Researcher: The target is DNA-processing protein DprA from Bacillota.

Target sequence: MLIAVIGSRACSSKESEIAYQLGEGLAAHGCVVMSGLAKGIDTAALTGAVRAQGKTVAVLPTSRQEQVYPRGNWALAAELRAAGGVLVTPFATPCQDVNSLRRRLIERNFLMALYCDAAIVVSDSTHIAGGTAWMLAFCQQLGRPIYRLNSAREIDCALAPVRRTTWWQPELVELRSHIGQHISS

Starting minibinder: MKKLTIKEHIEEIIKHKKSPEVKETKKKKAKEMGIKLDKNGKPDIDNAFEKLFELLLKRYGIKFKKEK

Computed backbone of the complex, before any changes:
């Protein structure tokens, strides 16, 4: 079972701790933990899974496994690979500019939503923004179950996130503004 | 509100993911989105992404501007 774990790059220490414990627990249940190798929640969940000797998948926005993004996660990528984890590089060519990279980060999240069995957002906030909001919207459109776990170990009503989810509105207003800033700049 | 351990939450998620409700919704959404198959009977990933990306851009009024 392939479980995507996603959340903010700027998560709190409490959110990071819960993401780490989630990665450990998913590994202990024989689930494969999938993430984008981003800072924050992604890092914590993948680290928890690999340290519990779980299987991991990292989906990169790059064309080669040696091209780790963000560069600060080079050591984690090496640890994942050494433990038998998979670094997926779904793009055939090197990224040529920042706008192409921004699009690839969104497209990488789509791939995670397409292939996951379920997704878990680790967030204390019910207002989801950035790349996590894209992942949420993709999961909802694809009928993938998506859940929110907070640092108080509460799951929101995301247990049925498809047509009738009221967990949170898909708040693409911030995502819209974020994408506009990256494209316009 | 019940306070569960992380392990108990994982067990509930695994159970819910396997439920008939979730399975039926996945099938219905796949039909509604019209995701095409490639030559090997697998989802045409590039086509599926472009459809959903354009759908979400239109639904939420998001525009992309090209750099000069």
């Amino acid at each position: 079972m392939l479980i995507a774990v996603i959340g903010s790059r700027a998560c709190s220490s409490k959110e990071s701790e819960i993401a780490y414990q989630l990665g450990e627990g998913l590994a202990a249940h024989g689930c494969v933990v999938m993430s984008g190798l981003a800072k924050g929640i992604d890092t914590a969940a993948l680290t928890g899974a690999v340290r519990a000797q779980g299987k991991t998948v990292a989906v990169l926005p790059t064309s080669r496994q040696e091209q780790v993004y963000p560069r600060g996660n080079w050591a984690l990528a090496a640890e994942l690979r050494a433990a038998g984890g998979v670094l997926v590089t779904p793009f055939a060519t090197p990224c040529q500019d920042v706008n192409s990279l921004r699009r690839r980060l969104i497209e990488r999240n789509f791939l995670m939503a397409l292939y996951c069995d379920a997704a878990i957002v680790v967030s204390d906030s019910t207002h989801i923004a950035g790349g996590t909001a894209w992942m949420l919207a993709f999961c909802q459109q694809l009928g993938r179950p998506i859940y929110r776990l907070n640092s108080a170990r509460e799951i929101d009503c995301a247990l049925a996130p498809v047509r009738r989810t009221t967990w949170w509105q898909p708040e693409l207003v911030e995502l819209r503004s974020h994408i506009g800033q990256h494209i316009s700049s | 509100m019940k306070k569960l351990t992380i392990k108990e939450h994982i067990e509930e998620i695994i159970k819910h993911k396997k439920s008939p409700e979730v399975k039926e919704t996945k099938k219905k959404k796949a039909k509604e989105m019209g995701i095409k198959l490639d030559k090997n009977g697998k989802p045409d990933i590039d086509n599926a992404f472009e459809k959903l990306f354009e759908l979400l851009l239109k639904r939420y009024g998001i525009k992309f501007k090209k750099e000069k």

Modeller: All structures and effects on binding here are computed predictions, presumably reasonable but not measured.

Researcher: Take the best design so far as the reference, beginning with the starting sequence. Val22, in the binder's second helix, rests against the target's Pro145. Any binding penalty from V22S?

Modeller: Yes, a predicted penalty. The variant cannot be placed on the target with confidence, so its contacts are unknown. Serine may be too small and polar to replace valine against the proline ring.

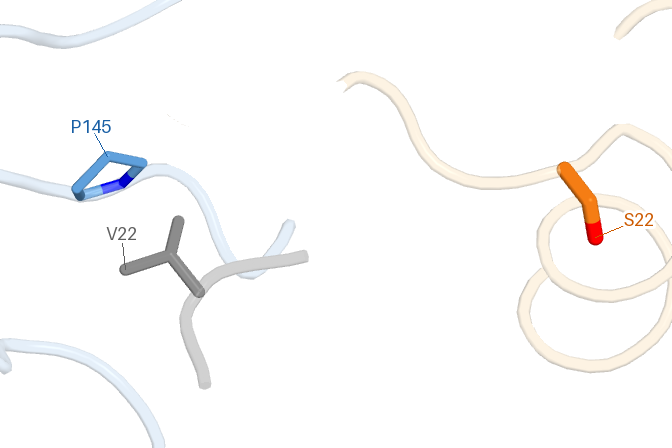
V22S laid onto the earlier design's pose, with the old side chain gray, the new one orange and the target's Pro145 blue. The close-ups each come from a single predicted structure, whose polar contacts are dashed; a bond that most other predictions lack is treated as absent in the text.

Researcher: Lys17, in the binder's first helix, touches target Met1 and Pro145 and forms a salt bridge with Asp117. Before I order K17A, does it hurt binding?

Modeller: No, it is predicted to help, and K17A enters the reference. Alanine only grazes those residues and target Ala118 and Tyr147, while contacts appear elsewhere, including binder Ile6 with target Ile18. Accommodating the long lysine may cost more than its salt bridge returns.

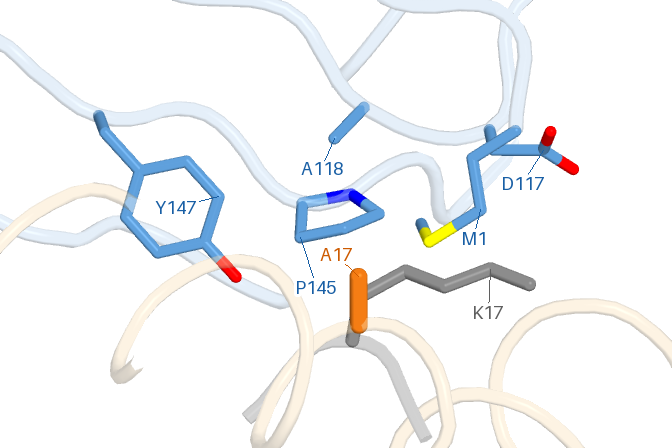
K17A among target Met1, Asp117, Ala118, Pro145 and Tyr147.

Researcher: Binder Ile14, in the same helix, lies against target Met1, His29 and Cys31. Is the binder worse than the reference after I14P?

Modeller: Yes, it is predicted to bind worse. Proline keeps only Met1, and binder Lys7 also loses target His29. Lost packing is a likely cause, and proline can distort a helix because it lacks a backbone hydrogen bond donor.

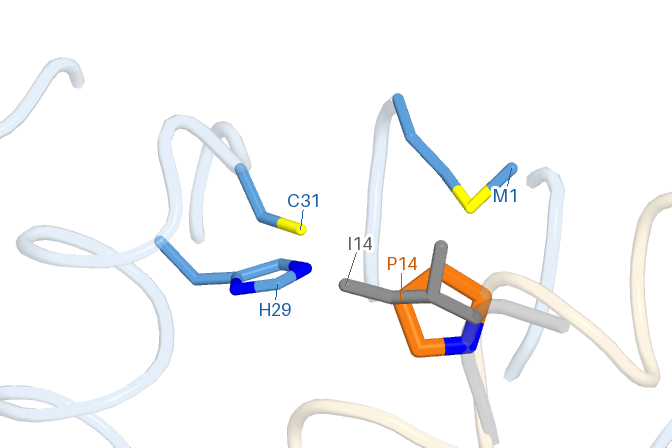
I14P with target Met1, His29 and Cys31.

Researcher: Ala48, in the binder's third helix, sits against target Phe110. Does A48Y carry a penalty?

Modeller: Yes, modelled binding weakens. The binder shifts and the tyrosine finds no stable partner. Neighbouring contacts go too, including the salt bridge from binder Glu50 to target Arg103. The ring probably cannot fit where the methyl group sits.

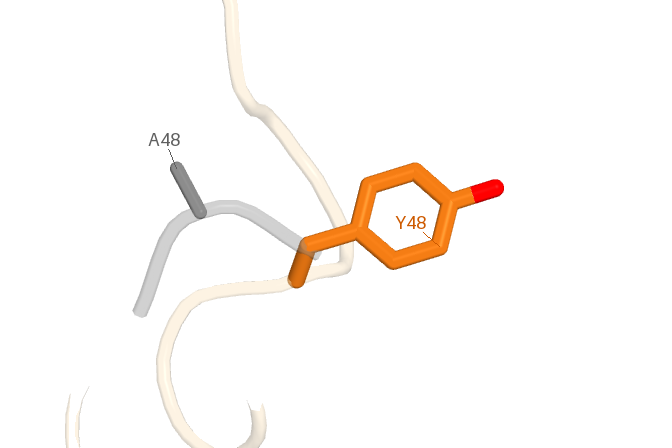
A48Y, with the old binder laid onto the new pose.

Researcher: Back to binder Ile14 and its target partners Met1, His29 and Cys31. Before I14N goes on the order sheet, does it hurt?

Modeller: Yes, predicted binding suffers. Asparagine keeps Met1 and hydrogen bonds to His29, but loses Cys31. Together with the proline result, this suggests that isoleucine's hydrophobic bulk matters and that a hydrogen bond does not replace it.

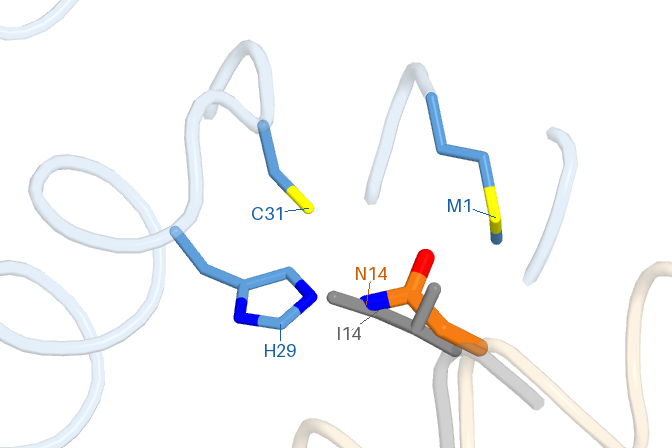
I14N beside target Met1, His29 and Cys31.

Researcher: V22N replaces the binder valine that meets target Pro145. Does this variant bind worse than the reference?

Modeller: Yes, according to the prediction. Asparagine still reaches Pro145, but the pose moves, separating binder Lys29 from target Gln141 and binder Phe49 from target Phe138. Both polar replacements fare poorly, so this position seems to prefer a nonpolar side chain.

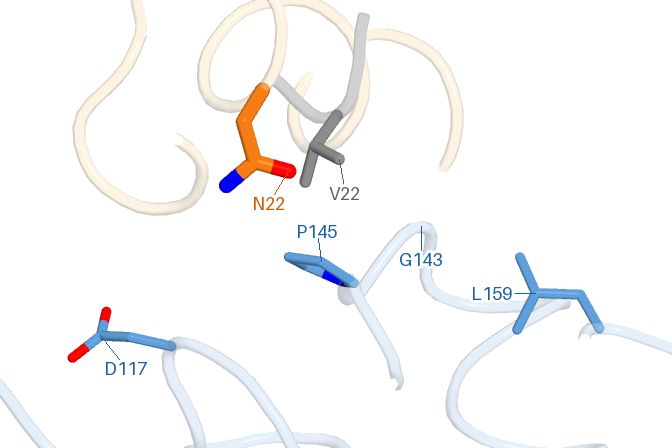
V22N near target Asp117, Gly143, Pro145 and Leu159.

Researcher: Binder Glu11, in the first helix, just brushes target His29, while binder Tyr60, in the third, contacts target Pro170 and Leu172. Any penalty from E11D/Y60D?

Modeller: None predicted, and no bonus either, so the reference stays. Asp11 hydrogen bonds to His29, and Asp60 only skims target Arg163 and Leu172. Binder Phe53 loses target Trp134, among other losses. Gains and losses may cancel, though the substitutions cannot be judged separately.

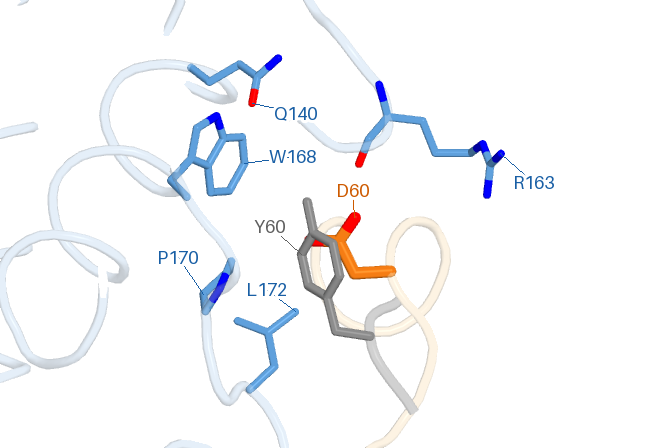
Y60D with target Arg163, Pro170 and Leu172.

Researcher: Suppose I order Y60N alone, again removing the binder's ring from target Pro170 and Leu172. Does that hurt?

Modeller: No, it is predicted to be essentially neutral and is not kept. Asparagine retains Leu172 and gives up Pro170, suggesting that the ring contributes little here.

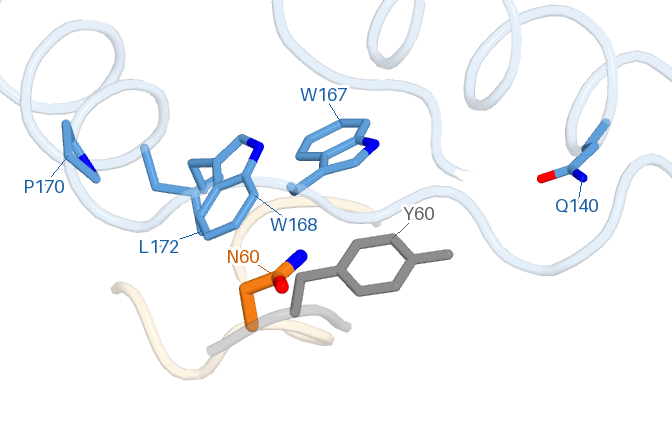
Y60N near target Trp168, Pro170 and Leu172.

Researcher: His16, in the binder's first helix, hydrogen bonds to target Tyr147 and touches Leu159. Is binding worse after H16F?

Modeller: No, expected binding is about the same, and histidine stays. Phenylalanine cannot make that hydrogen bond and leans on target Pro145 instead. The new nonpolar contact may compensate.

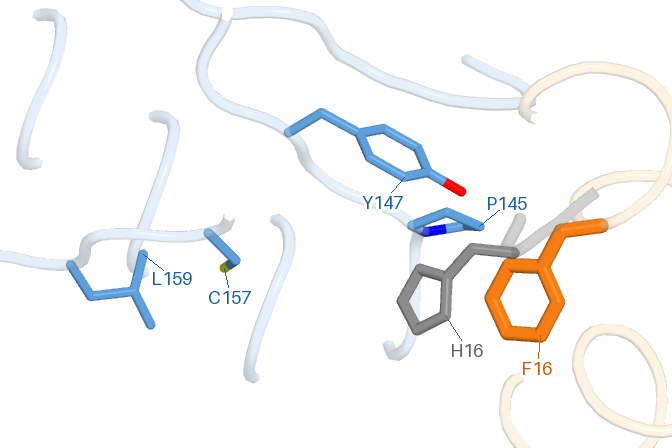
H16F among target Pro145, Tyr147, Cys157 and Leu159.

Researcher: Binder Lys18, in the first helix, touches target Met1. Binder Leu52, in the third, nestles among target Phe110, Phe138, Gln141 and Leu142. Any cost to K18E/L52Y?

Modeller: No computed cost or gain, so neither is kept. Glu18 still meets Met1, while Tyr52 holds only the phenylalanines. The pose shifts, and binder Phe49 trades target Glu107 and Phe138 for Leu111. The helix may be making room for the larger ring, but neither substitution is isolated.

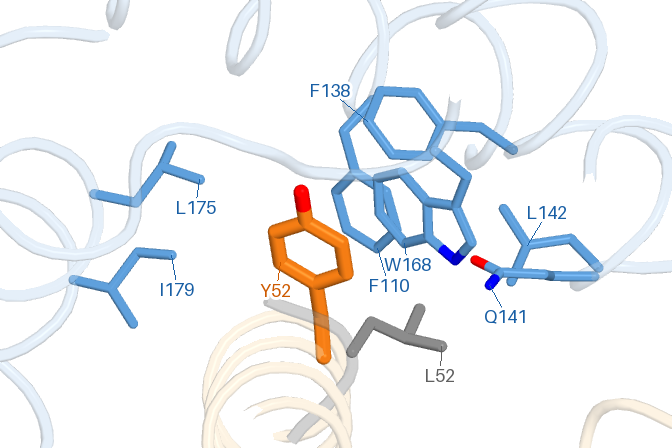
L52Y with target Phe110, Phe138, Gln141 and Leu142.

Researcher: Binder Lys29, in the second helix, lies along target Gln141, Leu142, Gly143 and Pro161. Binder Leu56, in the third, meets target Trp134, Ala137 and Phe138. Before I order K29L/L56V, does it hurt?

Modeller: Yes, binding is predicted to suffer. Leu29 keeps only Pro161, and Val56 no longer reaches Ala137. Both new side chains are shorter, so lost reach is plausible, though either could be responsible.

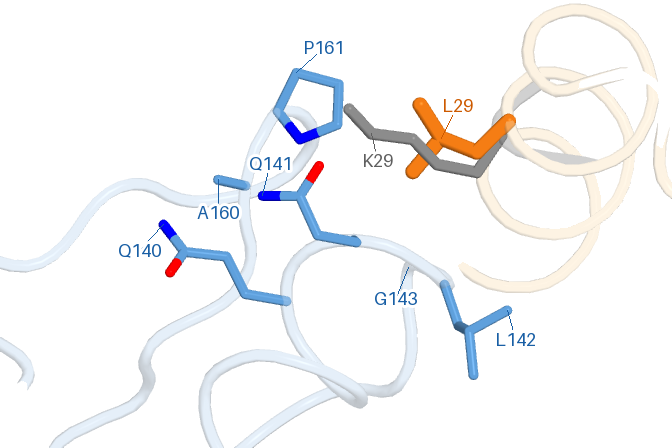
K29L beside target Gln141, Leu142, Gly143 and Pro161.

Researcher: Y60I puts a branched hydrophobic residue where the binder's tyrosine meets target Pro170 and Leu172. Is it worse than the reference?

Modeller: No, it is modelled to bind about equally and is not adopted. Isoleucine keeps Leu172, with some reshuffling of contacts along the binder's third helix. Position 60 appears tolerant of both polar and nonpolar side chains.

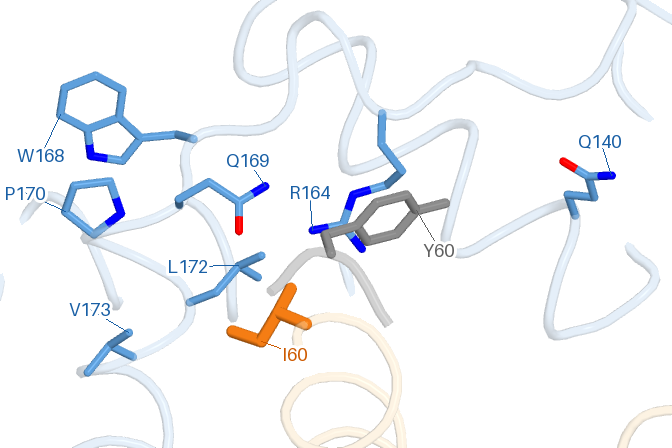
Y60I near target Trp168, Pro170 and Leu172.

Researcher: Binder Ala17 lightly contacts target Met1, Asp117, Ala118, Pro145 and Tyr147. Phe64, in the binder's tail loop, touches target Ile179. Any penalty from A17Y/F64M?

Modeller: Yes, a large predicted penalty. No reliable binding arrangement emerges. Tyrosine may overcrowd the space around position 17, but there are no contacts to confirm that, and the methionine may share the blame.

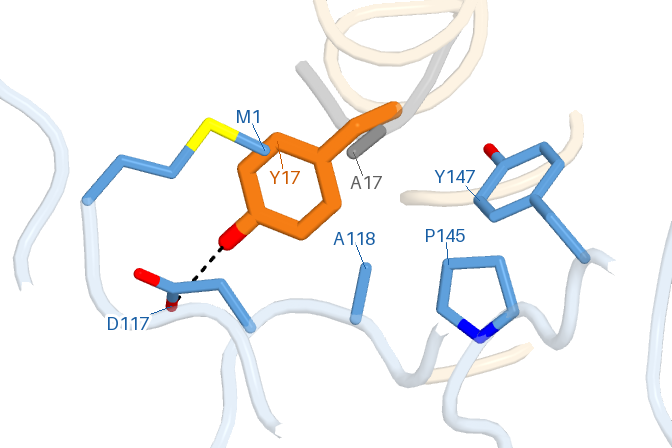
A17Y with target Met1, Asp117, Ala118, Pro145 and Tyr147.

Researcher: A17E/I62P changes that same lightly touching alanine, plus binder Ile62, a tail residue against target Leu172 and Arg176. If I order it, should I expect weaker binding?

Modeller: No, the prediction is essentially neutral, and the reference stands. In a shifted pose, Glu17 touches target Met1 and Asp117 despite the aspartate's like charge, while Pro62 has no lasting contact. The contacts do not explain this tolerance, but position 17 apparently need not always be tiny.

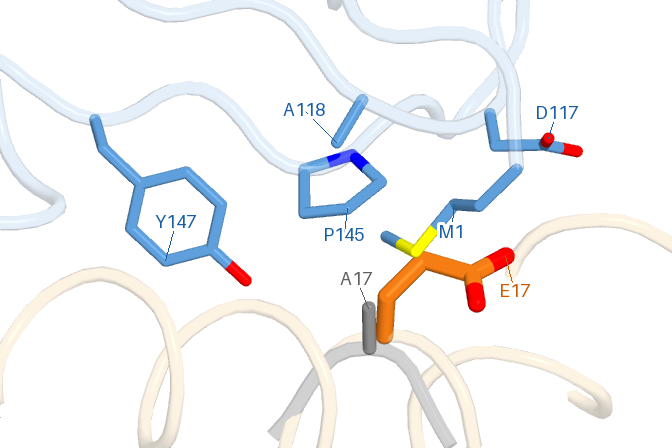
A17E near target Met1, Asp117 and Pro145, with the old binder laid onto the new pose.

Researcher: Leu55, in the binder's third helix, touches target Gln141. Does L55Y make a worse binder?

Modeller: No, predicted binding is about the same, and leucine stays. The binder repositions and the tyrosine makes no consistent contact, so the leucine's contribution is probably modest.

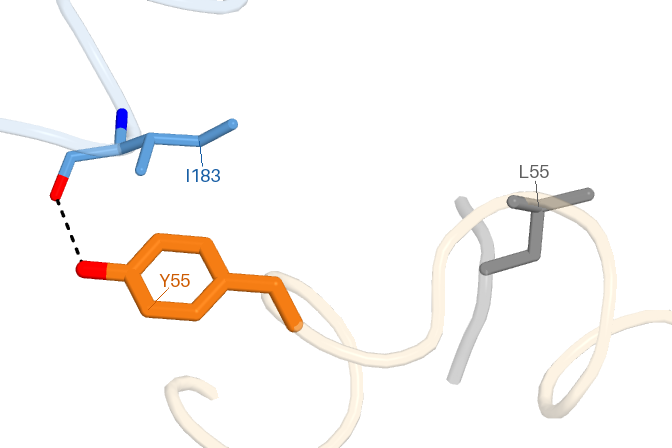
L55Y with target Ile183, the old binder laid onto the new pose.

Researcher: Any penalty from F64W, which enlarges the binder's tail residue lying against target Ile179?

Modeller: None; it is a predicted bonus, and F64W joins K17A in the reference. Tryptophan settles on a different patch, target Arg102, Arg103 and Ile106, and binder Ile62 gains target Trp134. The broad indole ring suits both arginine and aliphatic side chains, which may anchor the tail better.

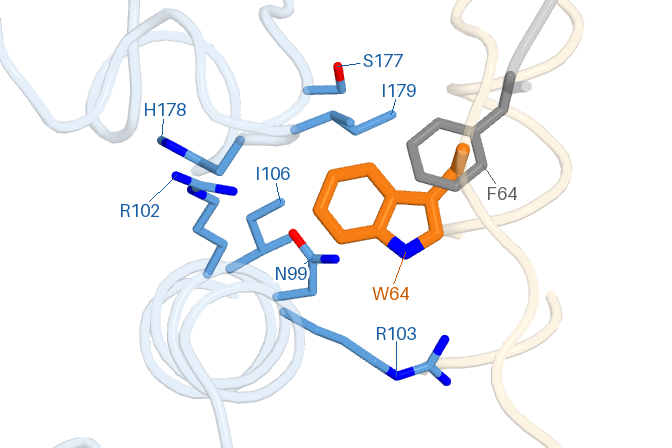
F64W with target Arg102, Arg103, Ile106 and Ile179.

Researcher: Binder Leu52 still contacts target Phe110, Phe138, Gln141 and Leu142. Before I put L52F on the order sheet, does it hurt?

Modeller: Yes, computed binding suffers. The ring keeps the target phenylalanines but loses Gln141 and Leu142, and binder Leu57 parts from target Trp134. Leucine may fit this arrangement better. Since tyrosine is tolerated in K18E/L52Y, the cost of a ring may depend on its surroundings.

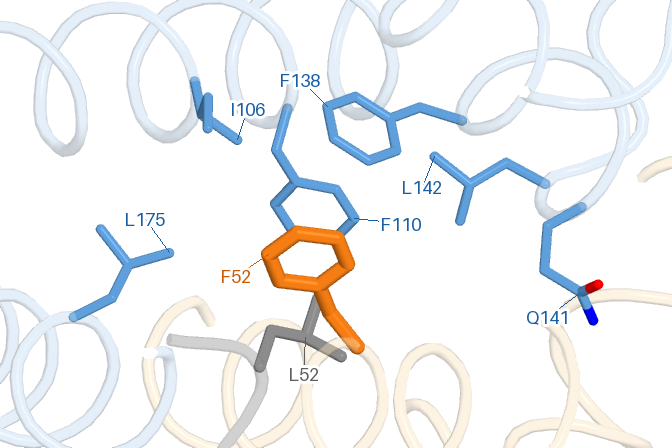
L52F among target Phe110, Phe138, Gln141 and Leu142.

Researcher: L52F/F53Y replaces that same leucine together with binder Phe53, which touches target Arg103, Ile106 and Trp134. Is this variant worse than the reference?

Modeller: No, it is predicted to bind better and becomes the reference. The pose shifts, Tyr53 hydrogen bonds to target Glu107, and Phe52 meets target Glu107, Phe110 and Phe138. Binder Ala48 and Phe49 gain target Leu114 and Leu111, respectively. Because L52F alone is unfavorable, F53Y makes the difference in this background, perhaps through its hydroxyl stabilizing the new pose. Whether it would help alone is unknown.

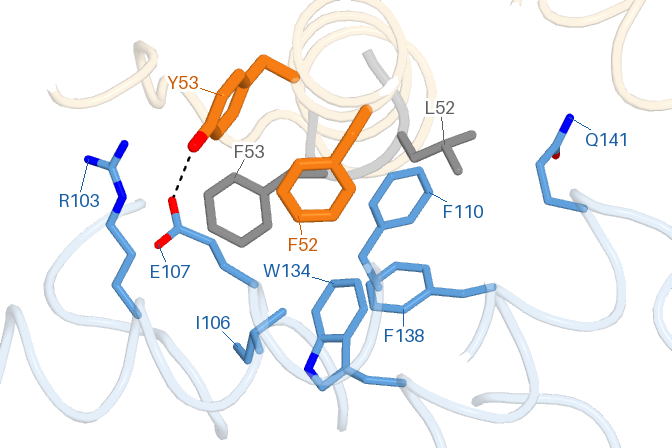
L52F/F53Y with target Arg103, Glu107, Phe110, Trp134 and Phe138.

Researcher: Which design is best overall?

Modeller: The one carrying K17A/L52F/F53Y/F64W. It is predicted to bind far better than the start, with a confidently modelled interface.

Final sequence: MKKLTIKEHIEEIIKHAKSPEVKETKKKKAKEMGIKLDKNGKPDIDNAFEKFYELLLKRYGIKWKKEK

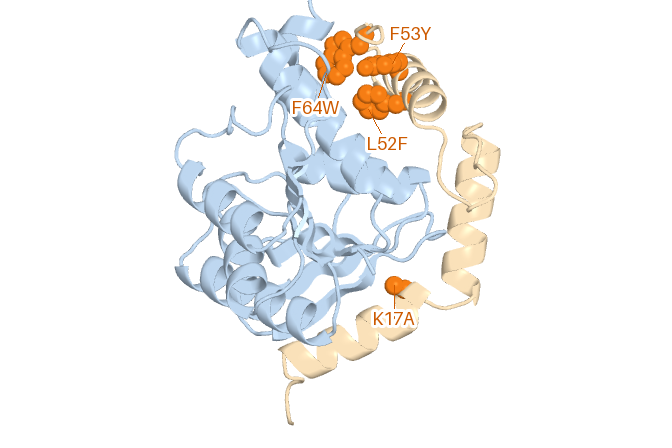
The whole final complex, with the target pale blue, the binder pale orange and side chains that differ from the start as orange spheres.

Researcher: What does this target want from a binder?

Modeller: The predictions favor a hydrophobic face on the binder's first helix. Ile6 and Ile10 cover the region around target Leu22, Ile13 meets target Ile120, Tyr147 and Ile155, and Ile14 fits against target Met1, His29 and Cys31. Of these isoleucines, only Ile14 is probed by substitution. Nearby, binder position 17 does better with alanine than with a salt-bridging lysine, and position 22 prefers nonpolar valine against target Pro145.

On the binder's third helix, they favor a small residue at 48 and aromatic rings at 49 and 52 around target Phe110, provided Phe52 comes with a Tyr53 that can hydrogen bond to target Glu107. In the tail, they favor tryptophan at 64 against target Arg103 and Ile106. Binder positions 16, 55 and 60 look more forgiving.

The predictions argue against proline or asparagine at binder position 14, small polar residues at 22, a bulky ring at 48 and L52F on its own. They also disfavor K29L/L56V and, strongly, A17Y/F64M, although in those pairs the penalty cannot be assigned to either substitution.